# Nanobody recognition of a Streptomyces DUF6233 protein

The target is a DUF6233 domain-containing protein from Streptomyces.

Target sequence: MKTHFVVQQKRTPRSPEPAFIHLSDCTMIEGTPHPIRPDEARAALADPNIEPCRFCRPDTGLGILE

Starting nanobody, numbered sequentially along the chain: QVQLVESGGGLVQAGDSLRVSCAGSGFFFRFYSLGWFRQAPGKEREFVASIRYDGGTNYADSVRGRFTISRDNAESMMYLQMNSLKPEDTAVYYCAAVLDWDADLDDEDEYDYWGQGTQVTVSS

All structures and effects on binding described here come from computational predictions of the interface, not from measurement.

## Design 1

The nanobody receives G to L at position 26, in CDR1, and Y to F at position 53, in CDR2. The starting baseline has no reliable placement on the target, so neither old residue has assignable contacts. The pair is predicted to impair binding and is dropped. The variant's placement is also uncertain, leaving the loss unexplained.

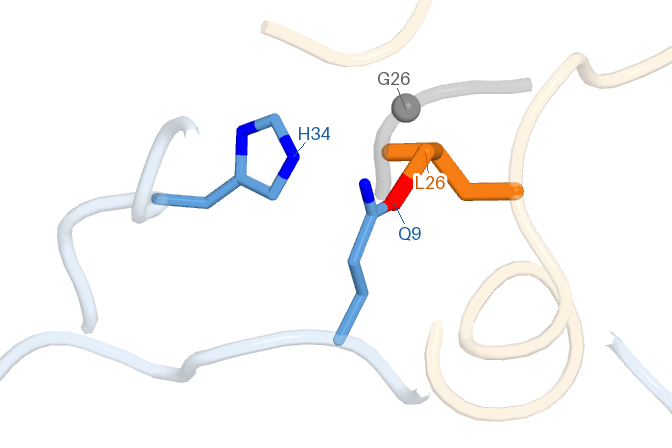
G to L at position 26 with target Q9 and H34, the old binder laid onto the new pose (old side chain gray, new orange, target blue). The close-ups each come from a single predicted structure, whose polar contacts are dashed; the discussion ignores those that don't recur across predictions.

## Design 2

Three mutations enter the same unplaced baseline: F to Y at position 31 in CDR1, and D to Q at position 100 and D to L at position 112 in CDR3. Predicted binding is essentially unchanged, and the baseline stays.

Y31 rests against target I36 and hydrogen-bonds to target E40. Q100 bonds to the target backbone at K10 and T12 and lies against T12 and P13, while L112 only grazes the target. Plausible contacts alone do not ensure a gain.

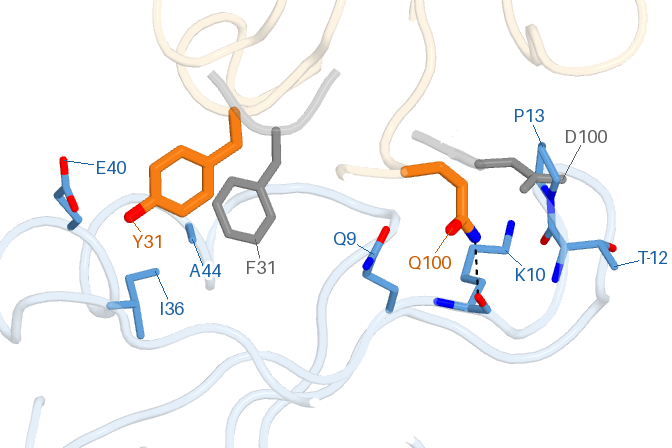
F to Y at position 31 and D to Q at position 100, with target K10, T12, P13, I36 and E40.

## Design 3

This design combines G to Y at position 26 with D to Q at position 112, both without defined baseline contacts. The modelled interaction stays about level, and neither is kept. Y26 merely brushes target P48 and Q112 finds no lasting partner, which may explain the lack of effect.

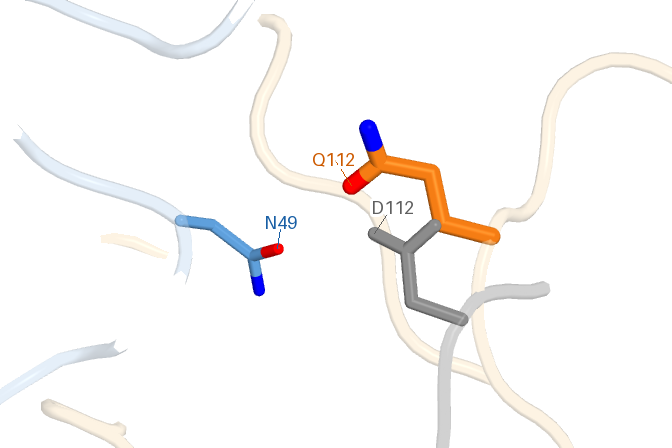
D to Q at position 112, with target N49.

## Design 4

The mutations are F to L at position 31 in CDR1 and Y to Q at position 113 in CDR3, again replacing residues with no assignable contacts. Together they are predicted to improve binding, and this design becomes the baseline.

The nanobody now has a defined pose, with L31 against V7 on a target strand and Q113 making no persistent contact. Leucine may fit this hydrophobic spot better than a bulky ring, although the two mutations' effects cannot be separated.

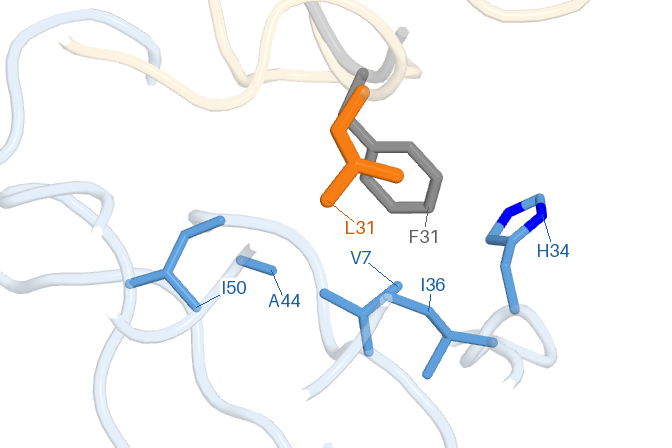
F to L at position 31, with target V7, H34, I36, A44 and I50.

## Design 5

Y to K at position 32 in CDR1 accompanies V to Y at position 98 in CDR3. Y32 lies against target D47 and hydrogen-bonds to it and to N49; V98 has no stable partner. The modelled interaction gets much weaker, and the baseline stands. No dependable pose remains. Lysine could in principle pair with aspartate, but probably cannot replace both ring and hydroxyl; added bulk at 98 may also hurt.

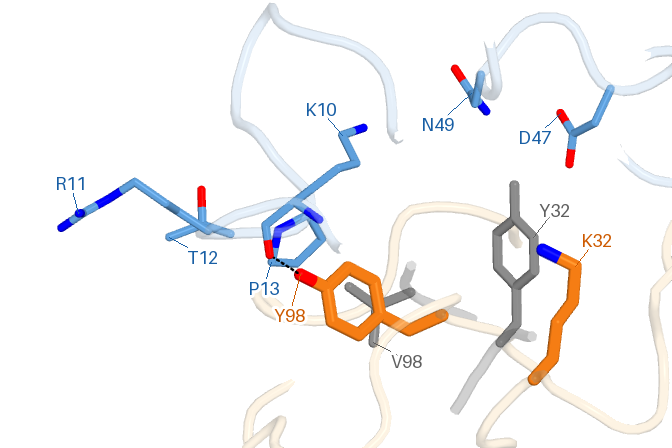
Y to K at position 32 and V to Y at position 98, with target K10 through P13, D47 and N49.

## Design 6

Within CDR1, R to G at position 30 joins L to F at position 31. R30 forms a salt bridge with E40 on a target helix, and L31 touches target V7. Binding is predicted to suffer, so both mutations are discarded. The pose becomes uncertain. Glycine cannot supply the charge pair, and phenylalanine may fit less well than leucine.

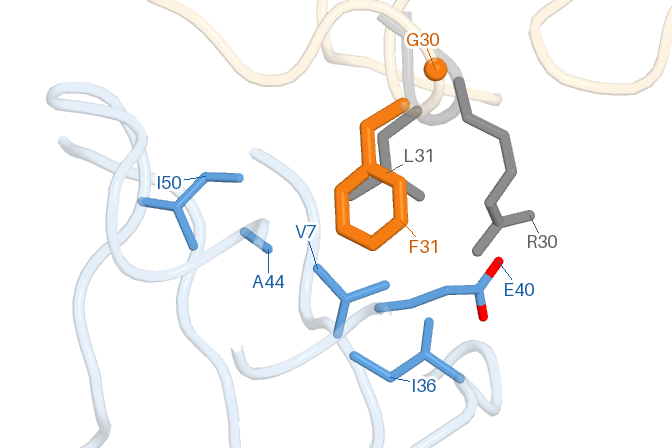
R to G at position 30 and L to F at position 31, with target V7, I36 and E40.

## Design 7

CDR3 takes L to F at position 99 and D to E at position 109. L99 nestles among target A19, N49 and I50, while D109 has a backbone hydrogen bond with target R14. The modelled interaction weakens, and the baseline is retained. New contacts cannot be assigned. Both mutations preserve chemical character while adding size, suggesting that at least one site is sensitive to shape.

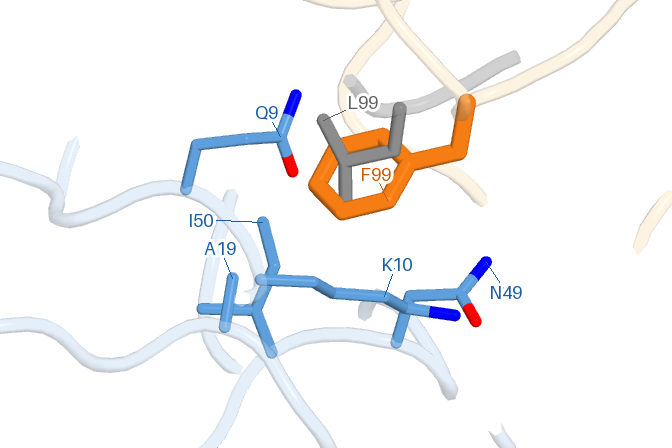
L to F at position 99, with target K10, A19, N49 and I50.

## Design 8

Each CDR changes: F to V at position 27, Y to L at position 53 and V to R at position 98. F27 skims target D47, Y53 lies against target H34 and hydrogen-bonds to it, and V98 has no regular contact. The combination is predicted to impair binding severely and is set aside. With no trustworthy pose, losing the ring beside target H34 is only one candidate cause.

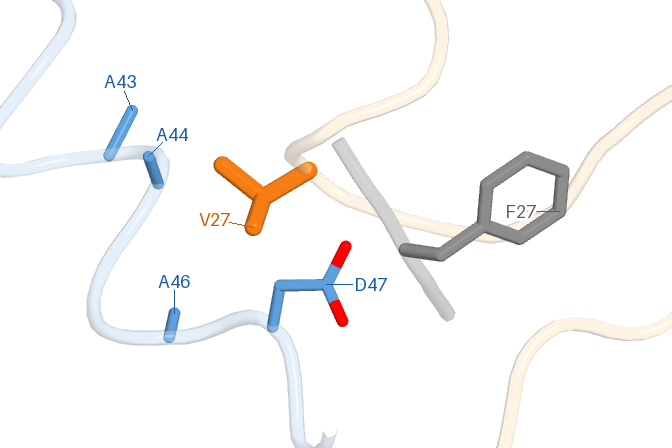
F to V at position 27, the variant laid onto the earlier design's pose, with target A43, A44, A46 and D47.

## Design 9

Here R to S at position 30 comes with two reversions, L to F at position 31 and Q to Y at position 113. R30 pairs with target E40, L31 meets target V7, and Q113 lacks a consistent partner. The result is a weaker modelled interaction, and nothing is kept. This is the starting sequence plus S30, and it likewise lacks a clear pose. The missing charge, the reversions or both could be responsible.

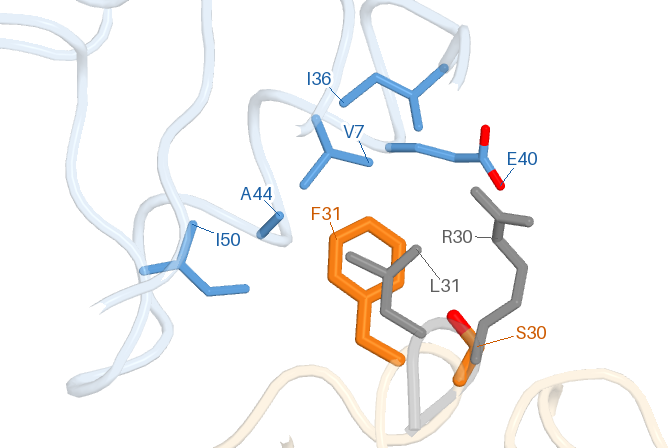
R to S at position 30 and L to F at position 31, with target V7, I36 and E40.

## Design 10

Y to H at position 32 is paired with D to N at position 112. Y32 bonds to target D47 and N49, and D112 forms a salt bridge with target K10. Predicted binding falls sharply, leaving the baseline in place. The variant cannot be placed reliably. Histidine may be too short to reproduce tyrosine's bonds, and asparagine lacks the charge that complements lysine.

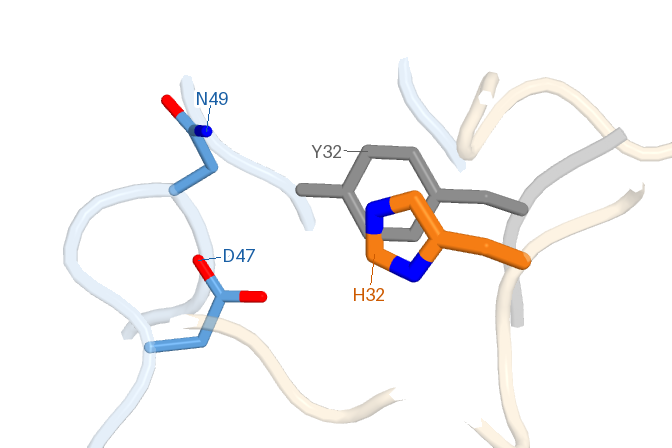
Y to H at position 32, with target D47 and N49.

## Design 11

The mutations are F to D at position 28 in CDR1, with D to Y at position 109 and E to T at position 110 in CDR3. F28 covers target E40, A43 and A44 and has a backbone hydrogen bond with target D47. D109 bonds to target R14, and E110 grazes target P13.

The modelled interaction becomes far weaker, and the design is dropped. Its pose is unresolved, but aspartate at 28 would plausibly sacrifice helix packing and repel target E40. The CDR3 mutations may add to the cost.

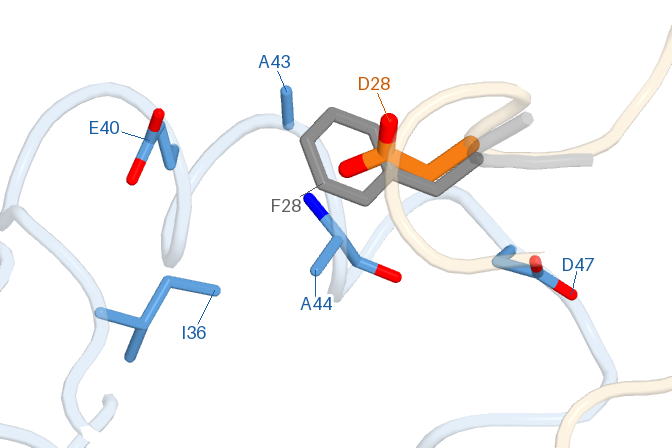
F to D at position 28, with target E40, A43, A44 and D47.

## Design 12

This design carries G to M at position 26 and Y to L at position 53. G26 lightly touches target P48, while Y53 engages target H34. A large loss of binding is predicted, so the baseline holds. No credible pose emerges. Both designs containing L53 fare badly, hinting that target H34 favors an aromatic neighbor, though neither isolates that mutation.

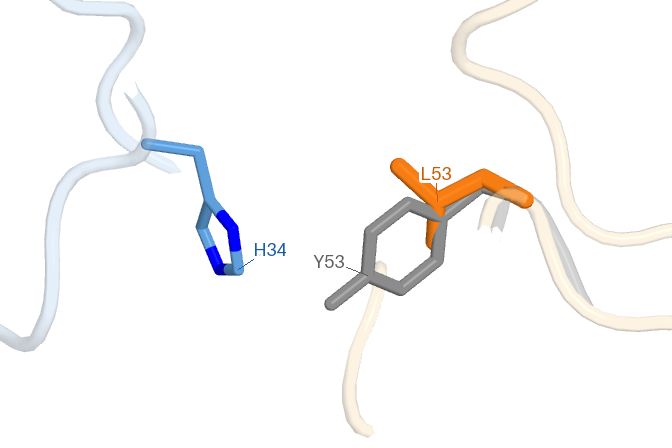
Y to L at position 53, the variant laid onto the earlier design's pose, with target H34.

## Design 13

Y to K at position 32 now appears with D to E at position 109. Y32 bonds to target D47 and N49, and D109 to target R14. The pair is predicted to impair binding greatly and is not retained. Contacts are undefined, but three replacements of Y32 with different companions have now accompanied large losses, which suggests the tyrosine matters.

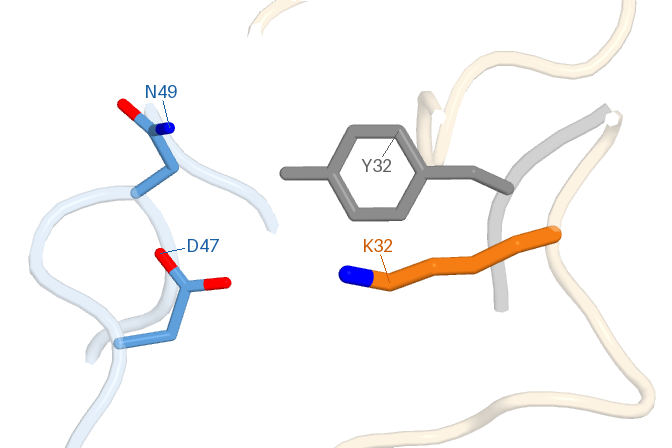
Y to K at position 32, with target D47 and N49.

## Design 14

Two aromatic residues change: F to L at position 28 and, in CDR3, W to S at position 101. F28 lies on the target helix; W101 spreads across target V7, Q8, Q9 and H34, with a backbone hydrogen bond to Q9. The modelled interaction gets weaker, and both mutations are dropped. The placement is uncertain. Serine probably cannot cover tryptophan's broad footprint, and leucine may only partly replace the ring at 28.

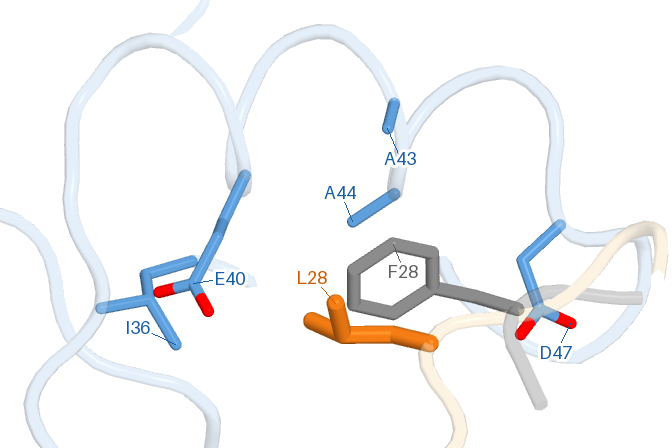
F to L at position 28, with target I36, E40, A43 and A44.

## Design 15

Next come L to E at position 31 and L to P at position 99. L31 contacts target V7, and L99 contacts target A19, N49 and I50. Predicted binding deteriorates steeply, and the baseline remains. There is no firm pose to inspect. Glutamate would bring charge to a nonpolar patch, while proline removes a backbone hydrogen-bond donor and could distort CDR3.

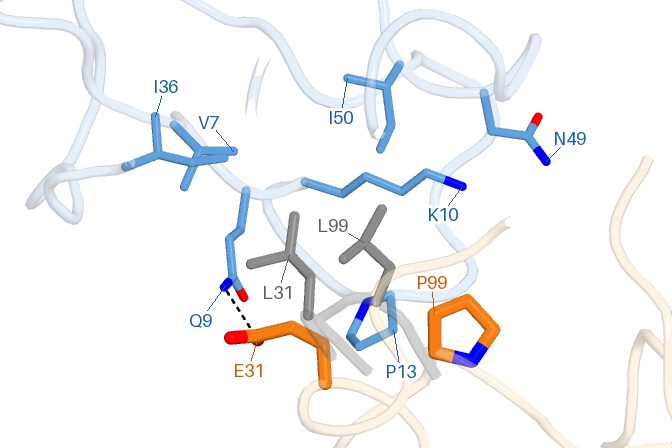
L to E at position 31 and L to P at position 99, with target V7, K10, I36, N49 and I50.

## Design 16

Three phenylalanines enter: Y to F at position 53, D to F at position 100 and, also in CDR3, Y to F at position 111. Y53 touches and bonds to target H34, D100 rests on target P13, and Y111 has no sustained contact. The modelled interaction gets stronger, and all three join the baseline.

F53 stays against target H34 without the hydrogen bond, F100 spans target Q9, T12 and P13, and F111 brushes target R14. Elsewhere, R30 gains packing with target E40 and D102 with target Q9, W101 hydrogen-bonds to target H34, and nanobody V2 loses its packing with target P48. Broader loop coverage by F100 is a plausible contributor, but credit cannot be divided.

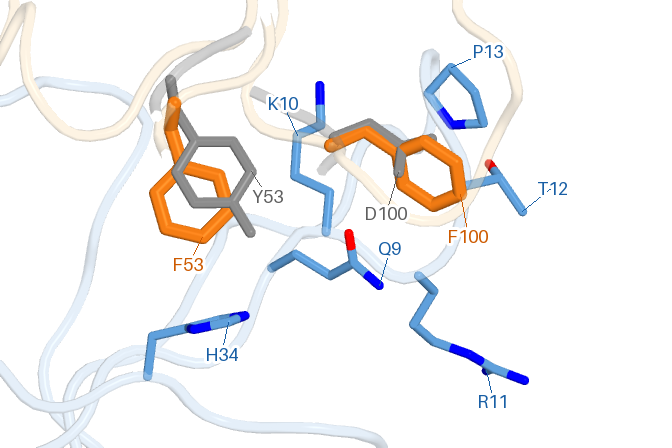
D to F at position 100 and Y to F at position 53, with target Q9 through P13 and H34.

## Design 17

CDR1 receives G to L at position 26 and S to N at position 33. G26 just reaches target P48, and S33 has no steady partner. These mutations are predicted to improve binding, and both are kept.

L26 only skims target A46, D47 and P48, and N33 makes no lasting contact. W101 loses hydrogen bonds to target Q9 and H34, though a backbone bond with Q9 is present, and D102 stops packing against target Q9. These contacts do not explain the gain. L26 and F53 together were unfavorable in design 1, so their effect appears to depend on the surrounding sequence.

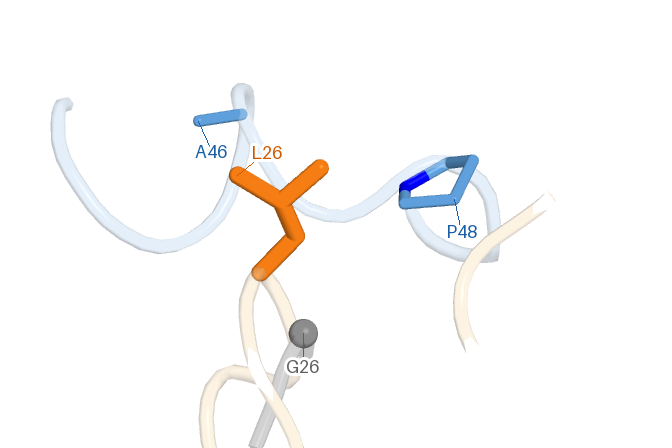
G to L at position 26, with target A46 and P48.

## What the target wants from a binder

Design 17 is the best overall, carrying L26, L31, N33, F53, F100, F111 and Q113. It is predicted to bind far better than the start, with moderate confidence in the modelled interface.

Final sequence: QVQLVESGGGLVQAGDSLRVSCAGSLFFFRLYNLGWFRQAPGKEREFVASIRFDGGTNYADSVRGRFTISRDNAESMMYLQMNSLKPEDTAVYYCAAVLFWDADLDDEDEFDQWGQGTQVTVSS

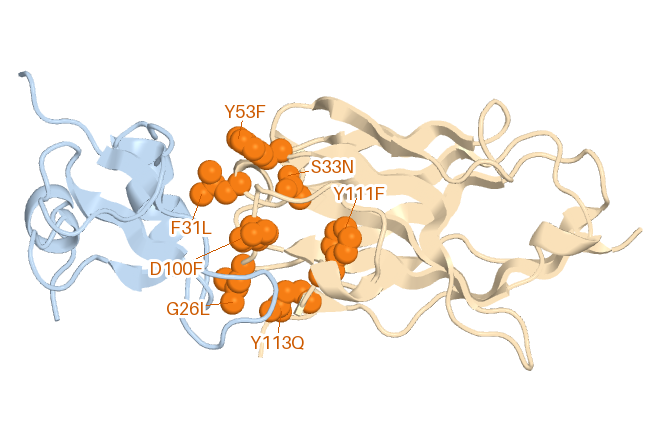
The final complex, with the target pale blue, the binder pale orange and side chains that differ from the start as orange spheres.

In CDR1, the predictions favor an aromatic F28 on the target helix at E40, A43 and A44, and a positive R30 opposite target E40. They also favor an aliphatic L31 against target V7 and I36, and Y32 bonding to target D47 and N49. In CDR2, position 53 appears to need a ring beside target H34, with the hydroxyl dispensable in the later designs.

In CDR3, the favored arrangement is a hydrophobic run. L99 sits among target K10, A19, N49 and I50 and bonds backbone to backbone with K10. F100 covers the target loop at Q9 and R11 through P13, and W101 spans target V7 through Q9 and H34. Acidic residues follow: D102 hydrogen-bonds to target Q9, while D109 and D112 form salt bridges with target R14 and K10, respectively.

The predictions disfavor replacing Y32, placing acids at 28 or 31, removing the charge at 30, shrinking 53 or 101 to nonaromatic residues, enlarging 98, and putting phenylalanine or proline at 99. Because every design changes several residues, each of these preferences remains an inference from combined mutations.